# Interface replacements in a nanobody designed against a Cohaesibacter isomerase

A glutamate flanked by alanines and a threonine marked the site addressed here, a largely helical face of 5-carboxymethyl-2-hydroxymuconate Delta-isomerase from Cohaesibacter. The binder was a nanobody (VHH). All structures and effects were computational predictions, and none was confirmed by experiment.

Target sequence: MPHMIITYAREIEDKTDIKALVKSVWDTAEKSGLFTPAAIKSRALPVDAFVTGGTYKPFVHIDAKMFAGRTVEQKQTLIAALRETVSAAVGSGVSVSVEAIDMDKACYTKN

Starting nanobody: DVQLQASGGGSVQAGGSLRLSCVASQNVDSFNYMGWYRQVPGSQRERVALIFTVTINYAGSVEGRFTISRDNAKNSIYLQMNNLKPEDSAVYYCRAFDFEAYWGQGTQVTVSS

A model of the two together, with the target as the first chain:
Amino acid sequence: MPHMIITYAREIEDKTDIKALVKSVWDTAEKSGLFTPAAIKSRALPVDAFVTGGTYKPFVHIDAKMFAGRTVEQKQTLIAALRETVSAAVGSGVSVSVEAIDMDKACYTKN
Amino acid sequence: DVQLQASGGGSVQAGGSLRLSCVASQNVDSFNYMGWYRQVPGSQRERVALIFTVTINYAGSVEGRFTISRDNAKNSIYLQMNNLKPEDSAVYYCRAFDFEAYWGQGTQVTVSS
């Protein structure tokens, strides 16, 4: 059920292997122990048009969507690890942000 | 408690080679990433080479000259540094990250003109 949704400025593809980044985010979610590994989905969506800080500094943002019920501490630990792992991968010239987002289990389904 | 022990630093002439080693107290595949940072006095530590599960990232200034590798049987990572330049002179630190950051003690690399 958890979805790790990476939105990234297209230009980071020049120096970053996006498939490897997606895998690293999946691995971090798995190592957190918060989720059943088979249920974890990780993906990346490129963005061609953006404005950041008035200078178009490239960015990566992760929406870490999960069912409600985890503690704030658990979420903070996960999102800090995601931010650190992605920052290490993309380098200091890229703005990295992560948000934990609770989903309502009653409004979710899959096969 | 994770312990990292780095070694292999030394002095060489420009164009020379060195190989750094870092031995971890646990399996190197258990970390989100491991690798090497370096620091010149008065500056922050900078990324040199990191190894993730399926990829390796290098700083642009060392790409093509340095190679990071791992040996899971020995709980070790290595940094092969070829064609060394005076600009590579620094204290090199091994780092591992698994929800917490772990640092080894530094090993000095000095490259003479």
């Amino acid at each position: 059920m958890p979805h790790m949704i990476i939105t990234y400025a297209r230009e980071i593809e020049d120096k970053t292997d996006i498939k490897a980044l997606v895998k690293s985010v999946w691995d971090t979610a798995e190592k957190s122990g918060l989720f059943t590994p088979a249920a974890i989905k990780s993906r990346a969506l490129p963005v061609d048009a953006f404005v950041t800080g008035g200078t178009y500094k490239p960015f990566v943002h992760i929406d870490a969507k999960m069912f409600a019920g985890r503690t704030v501490e658990q979420k903070q630990t996960l999102i800090a690890a995601l931010r650190e792992t992605v920052s290490a991968a993309v380098g200091s010239g890229v703005s990295v942000s992560v948000e934990a987002i609770d989903m309502d289990k009653a409004c979710y389904t899959k096969n | 408690d994770v312990q990292l022990q780095a070694s292999g630093g030394g002095s060489v002439q420009a164009g020379g080679s060195l190989r750094l080693s870092c031995v971890a107290s646990q399996n190197v595949d258990s970390f989100n990433y491991m690798g090497w940072y370096r620091q010149v006095p008065g500056s922050q530590r900078e990324r040199v080479a990191l190894i993730f599960t399926v990829t390796i990232n290098y700083a642009g200034s060392v790409e093509g000259r340095f190679t990071i590798s791992r040996d899971n049987a020995k709980n070790s990572i290595y940094l092969q540094m070829n064609n060394l330049k005076p600009e590579d002179s620094a204290v090199y630190y091994c780092r591992a990250f698994d929800f917490e950051a772990y640092w080894g003690q530094g090993t000095q690399v000095t490259v003479s003109s």

Numbering ran sequentially along each chain, without an antibody scheme. In the starting model, that glutamate, target E84, formed a salt bridge with binder R95 and a hydrogen bond with binder Y33. Binder L50, F52, F97 and F99 covered a surface that included target A81, T85, A88 and A89, while CDR1 and CDR2 also reached the helical stretch from target A20 to K31. A script chose the replacements, and each variant was compared with the working design, the best obtained up to that point.

## 1. N57A

N57A in CDR2 was predicted to be deleterious, and the starting design was kept. Binder N57 had rested against target A89 and hydrogen-bonded to its backbone. Alanine lacks the amide and offers less surface, but the variant could not be placed reliably, so it was unclear whether either loss was responsible.

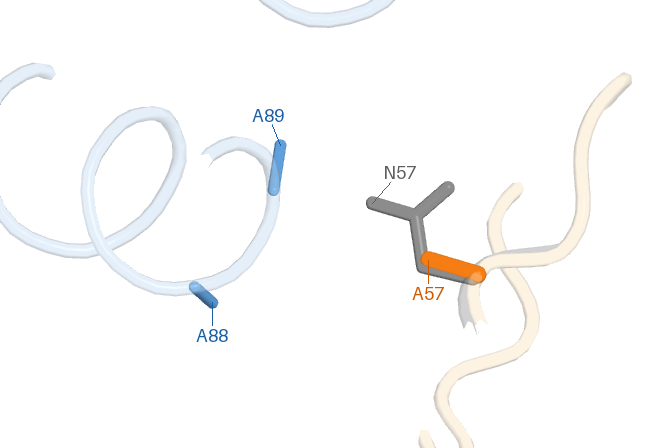
N57A laid onto the earlier design's pose near target A88 and A89, with the old side chain gray, the new one orange and target residues blue. Here and below, any dashes link polar atoms that lie close in one sampled model; some don't hold up in repeat predictions, and the text doesn't count them.

## 2. Y33F/T55S

With Y33F in CDR1 and T55S in CDR2, predicted affinity increased, and this variant became the working design. Binder F33 lost the tyrosine's hydrogen bond to target E84, but kept its packing against E84 and A88 and added T85. Binder S55 only grazed target A20, against which threonine had packed. A purely nonpolar ring may suit this methyl-rich patch, although neither replacement was tested alone.

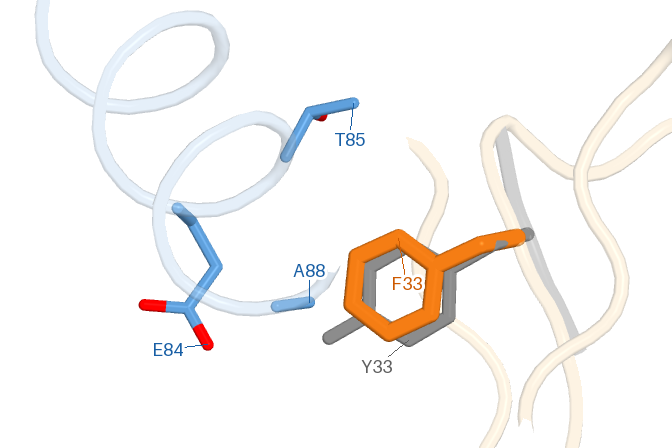
Y33F beside target E84, T85 and A88.

## 3. F33K/R95N

The variant combining F33K in CDR1 with R95N in CDR3 was expected to be a much weaker binder and was discarded. It lacked both the ring that lay across target E84, T85 and A88 and the arginine that paired with E84, and no dependable binding mode emerged. The new lysine apparently could not compensate, despite its positive charge.

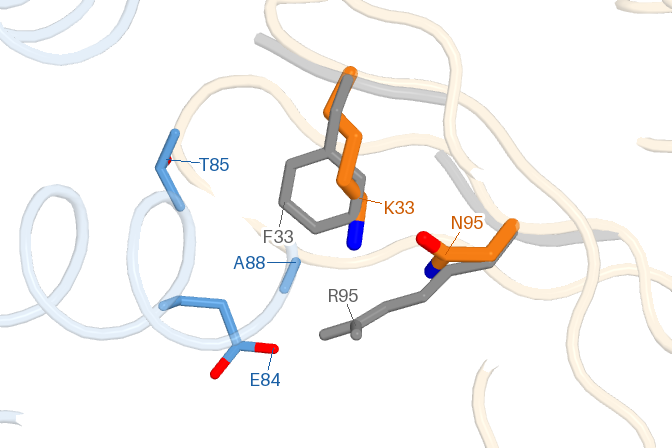
F33K/R95N laid onto the earlier design's pose, with target E84, T85 and A88.

## 4. F52Y

F52Y in CDR2 sharply decreased predicted affinity and was not retained. Binder F52 had packed against target T85, A88 and A89, whose small side chains let a flat ring approach closely. Burying an added hydroxyl there may be costly in space or lost hydration, though the modelled complex was too uncertain to show this.

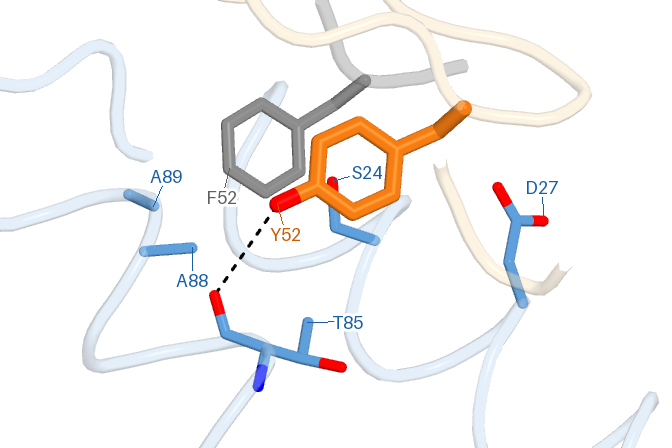
F52Y among target S24, D27, T85, A88 and A89.

## 5. F52W

F52W was predicted to be strongly deleterious, so phenylalanine stayed. Tryptophan preserved aromatic character, yet the nanobody no longer had a well-defined position on the target. Like tyrosine, it is larger than phenylalanine and carries a polar group, suggesting that the space over target T85, A88 and A89 was selective for size or polarity.

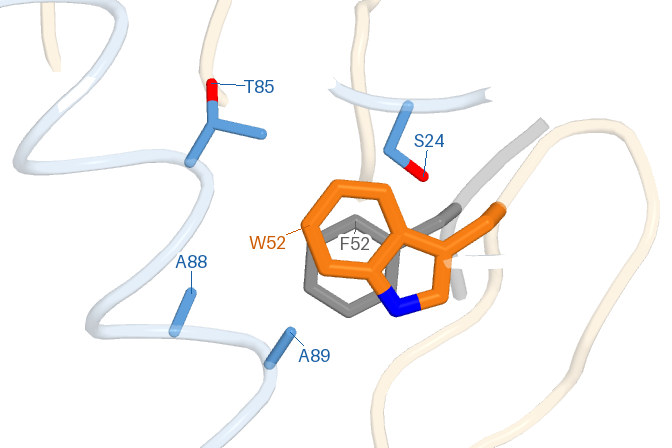
F52W with target S24, T85, A88 and A89.

## 6. F52Y/F97G

Carrying F52Y together with F97G in CDR3, the nanobody was predicted to bind far more weakly, and the pair was dropped. Glycine removed the ring that had covered target A81 and E84 and may have loosened the loop. No reliable complex was obtained. Because F52Y alone had already been very unfavorable, the cost of losing binder F97 could not be judged.

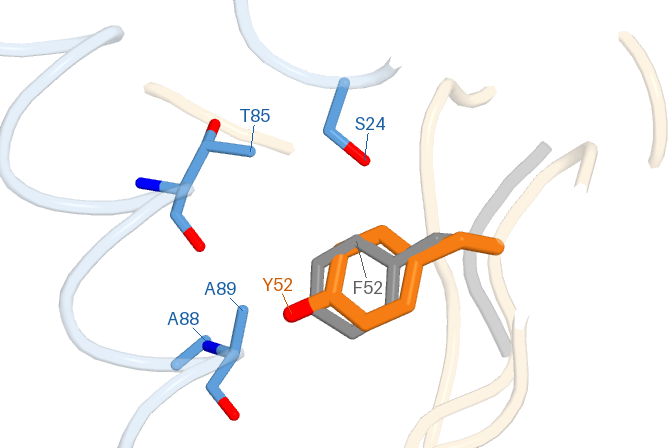
F52Y superimposed on the earlier design's pose, near target S24, T85, A88 and A89.

## 7. F33H/T53V

F33H in CDR1 with T53V in CDR2 produced a large decrease in predicted affinity, leaving the working design unchanged. Histidine offered a smaller, more polar ring to target E84, T85 and A88, while valine lacked the hydroxyl available to binder T53 for its hydrogen bond with target D27. Either could have contributed, and the variant's orientation remained uncertain.

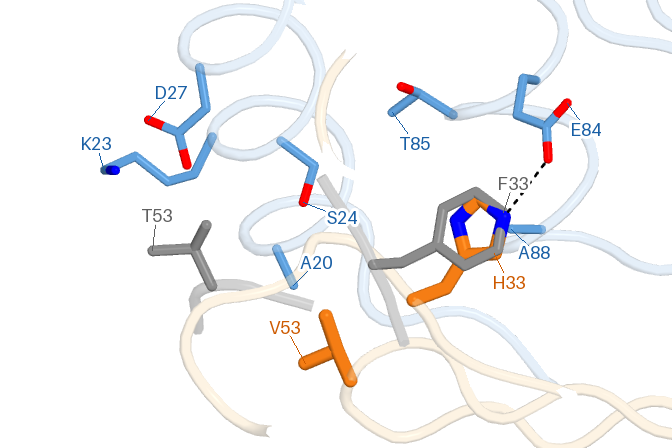
F33H/T53V with target residues including D27, E84, T85 and A88.

## 8. F31A/F52H

F31A in CDR1 and F52H in CDR2 were together predicted to be highly deleterious and were set aside. Binder F31 had hydrogen-bonded to target K31 through its backbone, which alanine could in principle still do, although the ring may have supported the loop. Histidine at binder position 52 would bring polarity to target T85, A88 and A89. Without a trustworthy structure, both explanations remained conjecture.

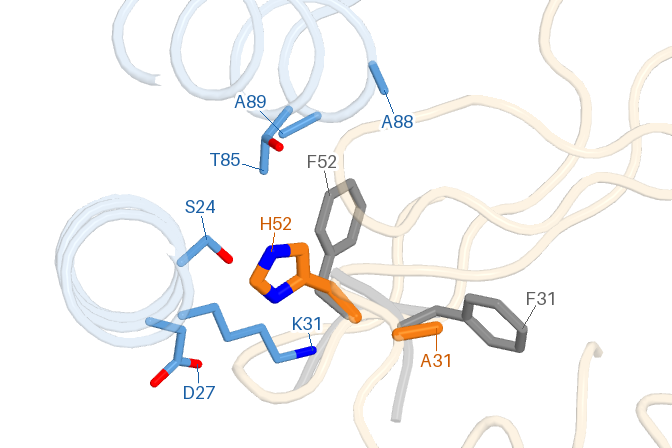
F31A/F52H laid onto the earlier design's pose, with target residues including K31, T85, A88 and A89.

## 9. N57S

N57S was predicted to be neutral, and asparagine was retained. Serine preserved the hydrogen bond to the backbone of target A89 but no longer packed against that residue. The packing supplied by asparagine therefore seemed to contribute little.

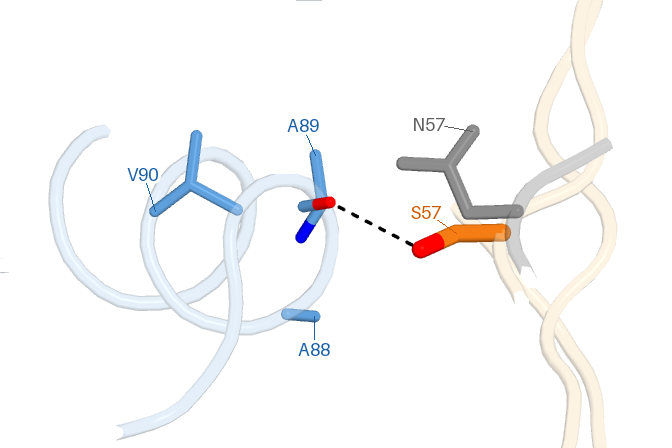
N57S next to target A88, A89 and V90.

## 10. T53S

The T53S variant was predicted to bind more tightly and became the working design. Both threonine and serine hydrogen-bonded to target D27, so the contacts did not explain the gain. One possibility is that removing the methyl group let the hydroxyl approach the carboxylate with less strain.

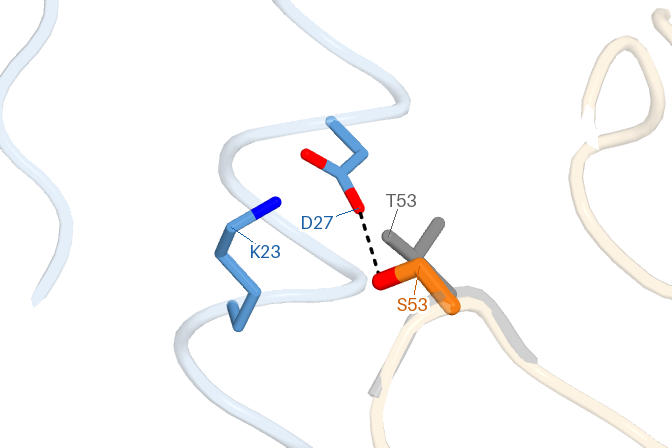
T53S with target K23 and D27.

## 11. N57V

N57V was predicted to be beneficial and was carried forward. Valine gave up the hydrogen bond to the backbone of target A89 and made only glancing contact with A88 and A89, so that bond appeared dispensable. The contacts did not account for valine faring well where serine was neutral and alanine, in an earlier background, unfavorable. Valine's preference for an extended backbone may have helped shape the end of CDR2.

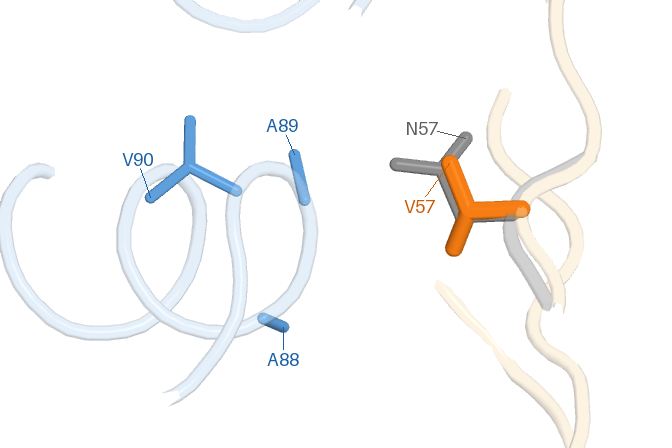
N57V beside target A88, A89 and V90.

## 12. V54G/V57S

With V54G/V57S in CDR2, predicted affinity decreased steeply, and both valines were kept. Binder V54 had packed against target A20 and K23, whereas glycine made no persistent contact. Binder S57 merely brushed target K15 and A89.

The changes spread further. Binder F52 left target T85 and A88 and, along with binder S53, gained contact with target A20. Target K31 lost its hydrogen bond to the backbone of binder F31 and gained one to binder N32. This suggested that the interface had slipped. Since serine had earlier been tolerated at position 57, glycine was a plausible cause, but its effect was not isolated.

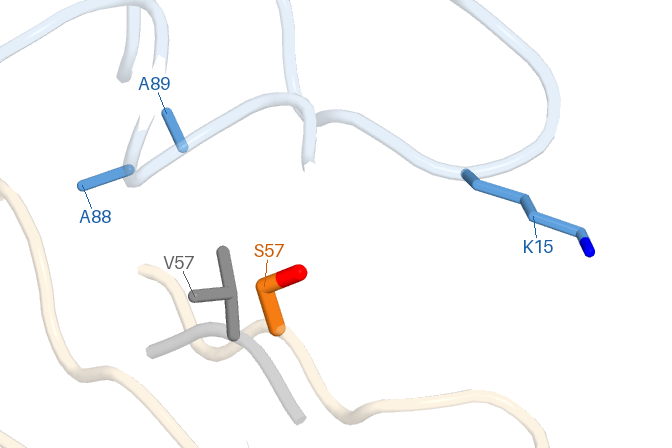
V57S with target K15, A88 and A89.

## 13. F33Y/S55T

F33Y/S55T, which restored two starting residues, was expected to give a much weaker binder and was rejected. It added a hydroxyl to the ring lying on target E84, T85 and A88, and a methyl group near target A20. The direction agreed with variant 2. However, these residues had supported a defined complex at the start and now did not, suggesting that their effect depended on the intervening CDR2 replacements.

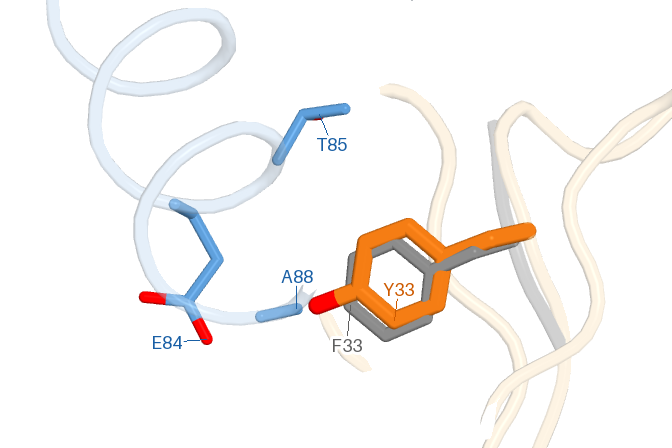
F33Y superimposed on the earlier design's pose, beside target E84, T85 and A88.

## 14. R95S

R95S in CDR3 was predicted to be severely deleterious, and arginine remained. Short, uncharged serine could not reproduce the salt bridge to target E84, and the nanobody could not be positioned with confidence. As a single replacement, this variant pointed to the importance of binder R95 itself, probably through that charge pair.

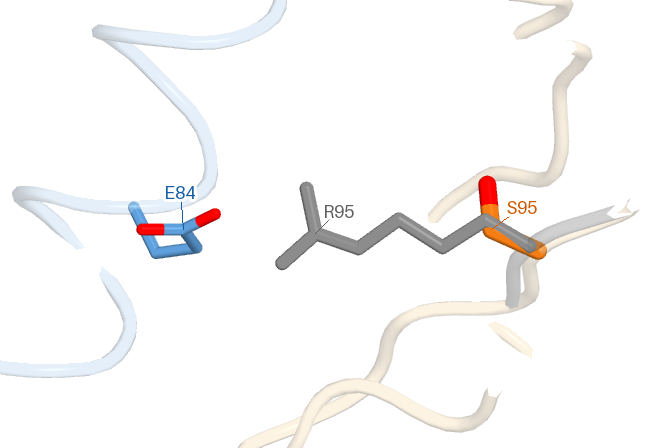
R95S laid onto the earlier design's pose, with target E84.

## 15. F33L

The F33L variant was predicted to bind far more weakly and was not adopted. Leucine is nonpolar, but its branched side chain lacks the flat face that binder F33 had presented to target E84, T85 and A88. Although the new geometry was unresolved, the result implied that hydrophobicity alone was insufficient here.

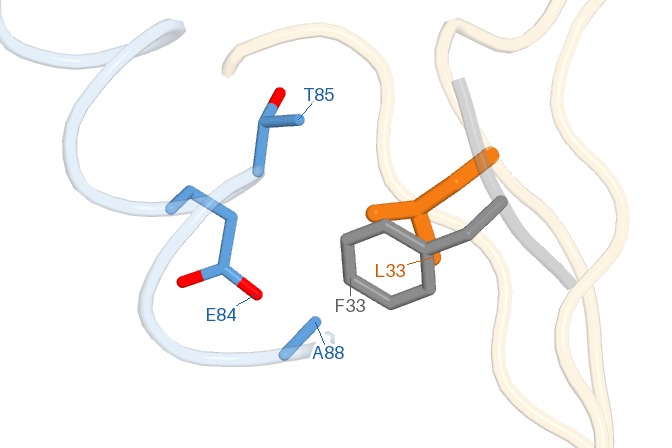
F33L near target E84, T85 and A88.

## 16. N32E/V54I

N32E in CDR1 combined with V54I in CDR2 greatly decreased predicted affinity, and the working design stood. Binder N32, which initially contacted target T28, was by then hydrogen-bonded to target T85. Glutamate would introduce negative charge and remove a hydrogen-bond donor, while isoleucine might crowd target A20 and K23. No credible arrangement was found, and the two effects could not be separated.

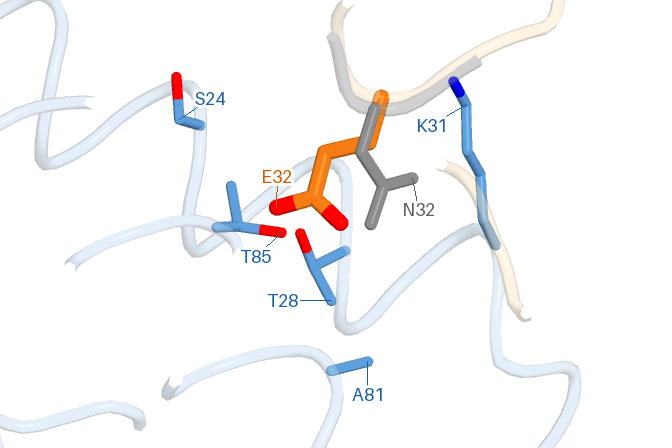
N32E laid onto the earlier design's pose, among target S24, T28, K31, A81 and T85.

## Final design and preferences of the target

The best design was variant 11, carrying Y33F/T53S/T55S/N57V relative to the start. It was predicted to bind far more tightly than the starting nanobody, with a confidently modelled interface.

Final nanobody: DVQLQASGGGSVQAGGSLRLSCVASQNVDSFNFMGWYRQVPGSQRERVALIFSVSIVYAGSVEGRFTISRDNAKNSIYLQMNNLKPEDSAVYYCRAFDFEAYWGQGTQVTVSS

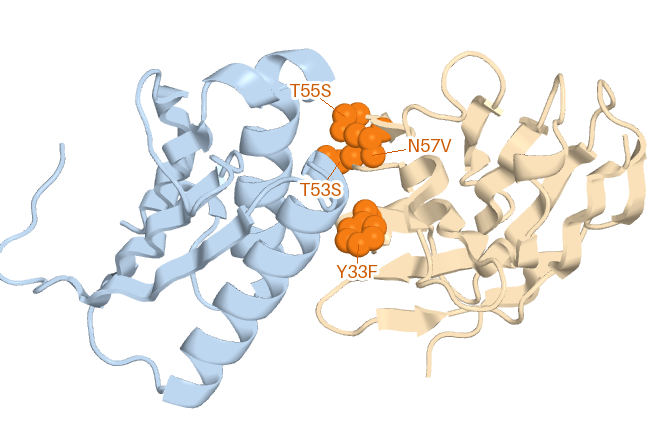
The whole final complex, with the target pale blue, the binder pale orange and the side chains that differ from the start as orange spheres.

The predictions favored plain aromatic rings over the target's small helical side chains, together with a charged partner for its glutamate. Single replacements gave the clearest support to binder F33 on target E84, T85 and A88, binder F52 on target T85, A88 and A89, and binder R95 paired with target E84. Binder L50, F97 and F99 extended the packing, the CDR1 backbone hydrogen-bonded to target K31, and framework R47 reached the backbone of target A88 and A89, but these contributions were not tested separately.

In CDR2, the predictions favored serine at position 53 facing target D27 and valine at position 57. With evidence only from paired replacements, they also supported binder V54 against target A20 and K23, a small serine at position 55 and an uncharged asparagine at position 32. They argued against tyrosine or tryptophan at position 52, leucine at position 33 and loss of the arginine at position 95, and more tentatively against polar side chains at position 33 or glycine at position 54.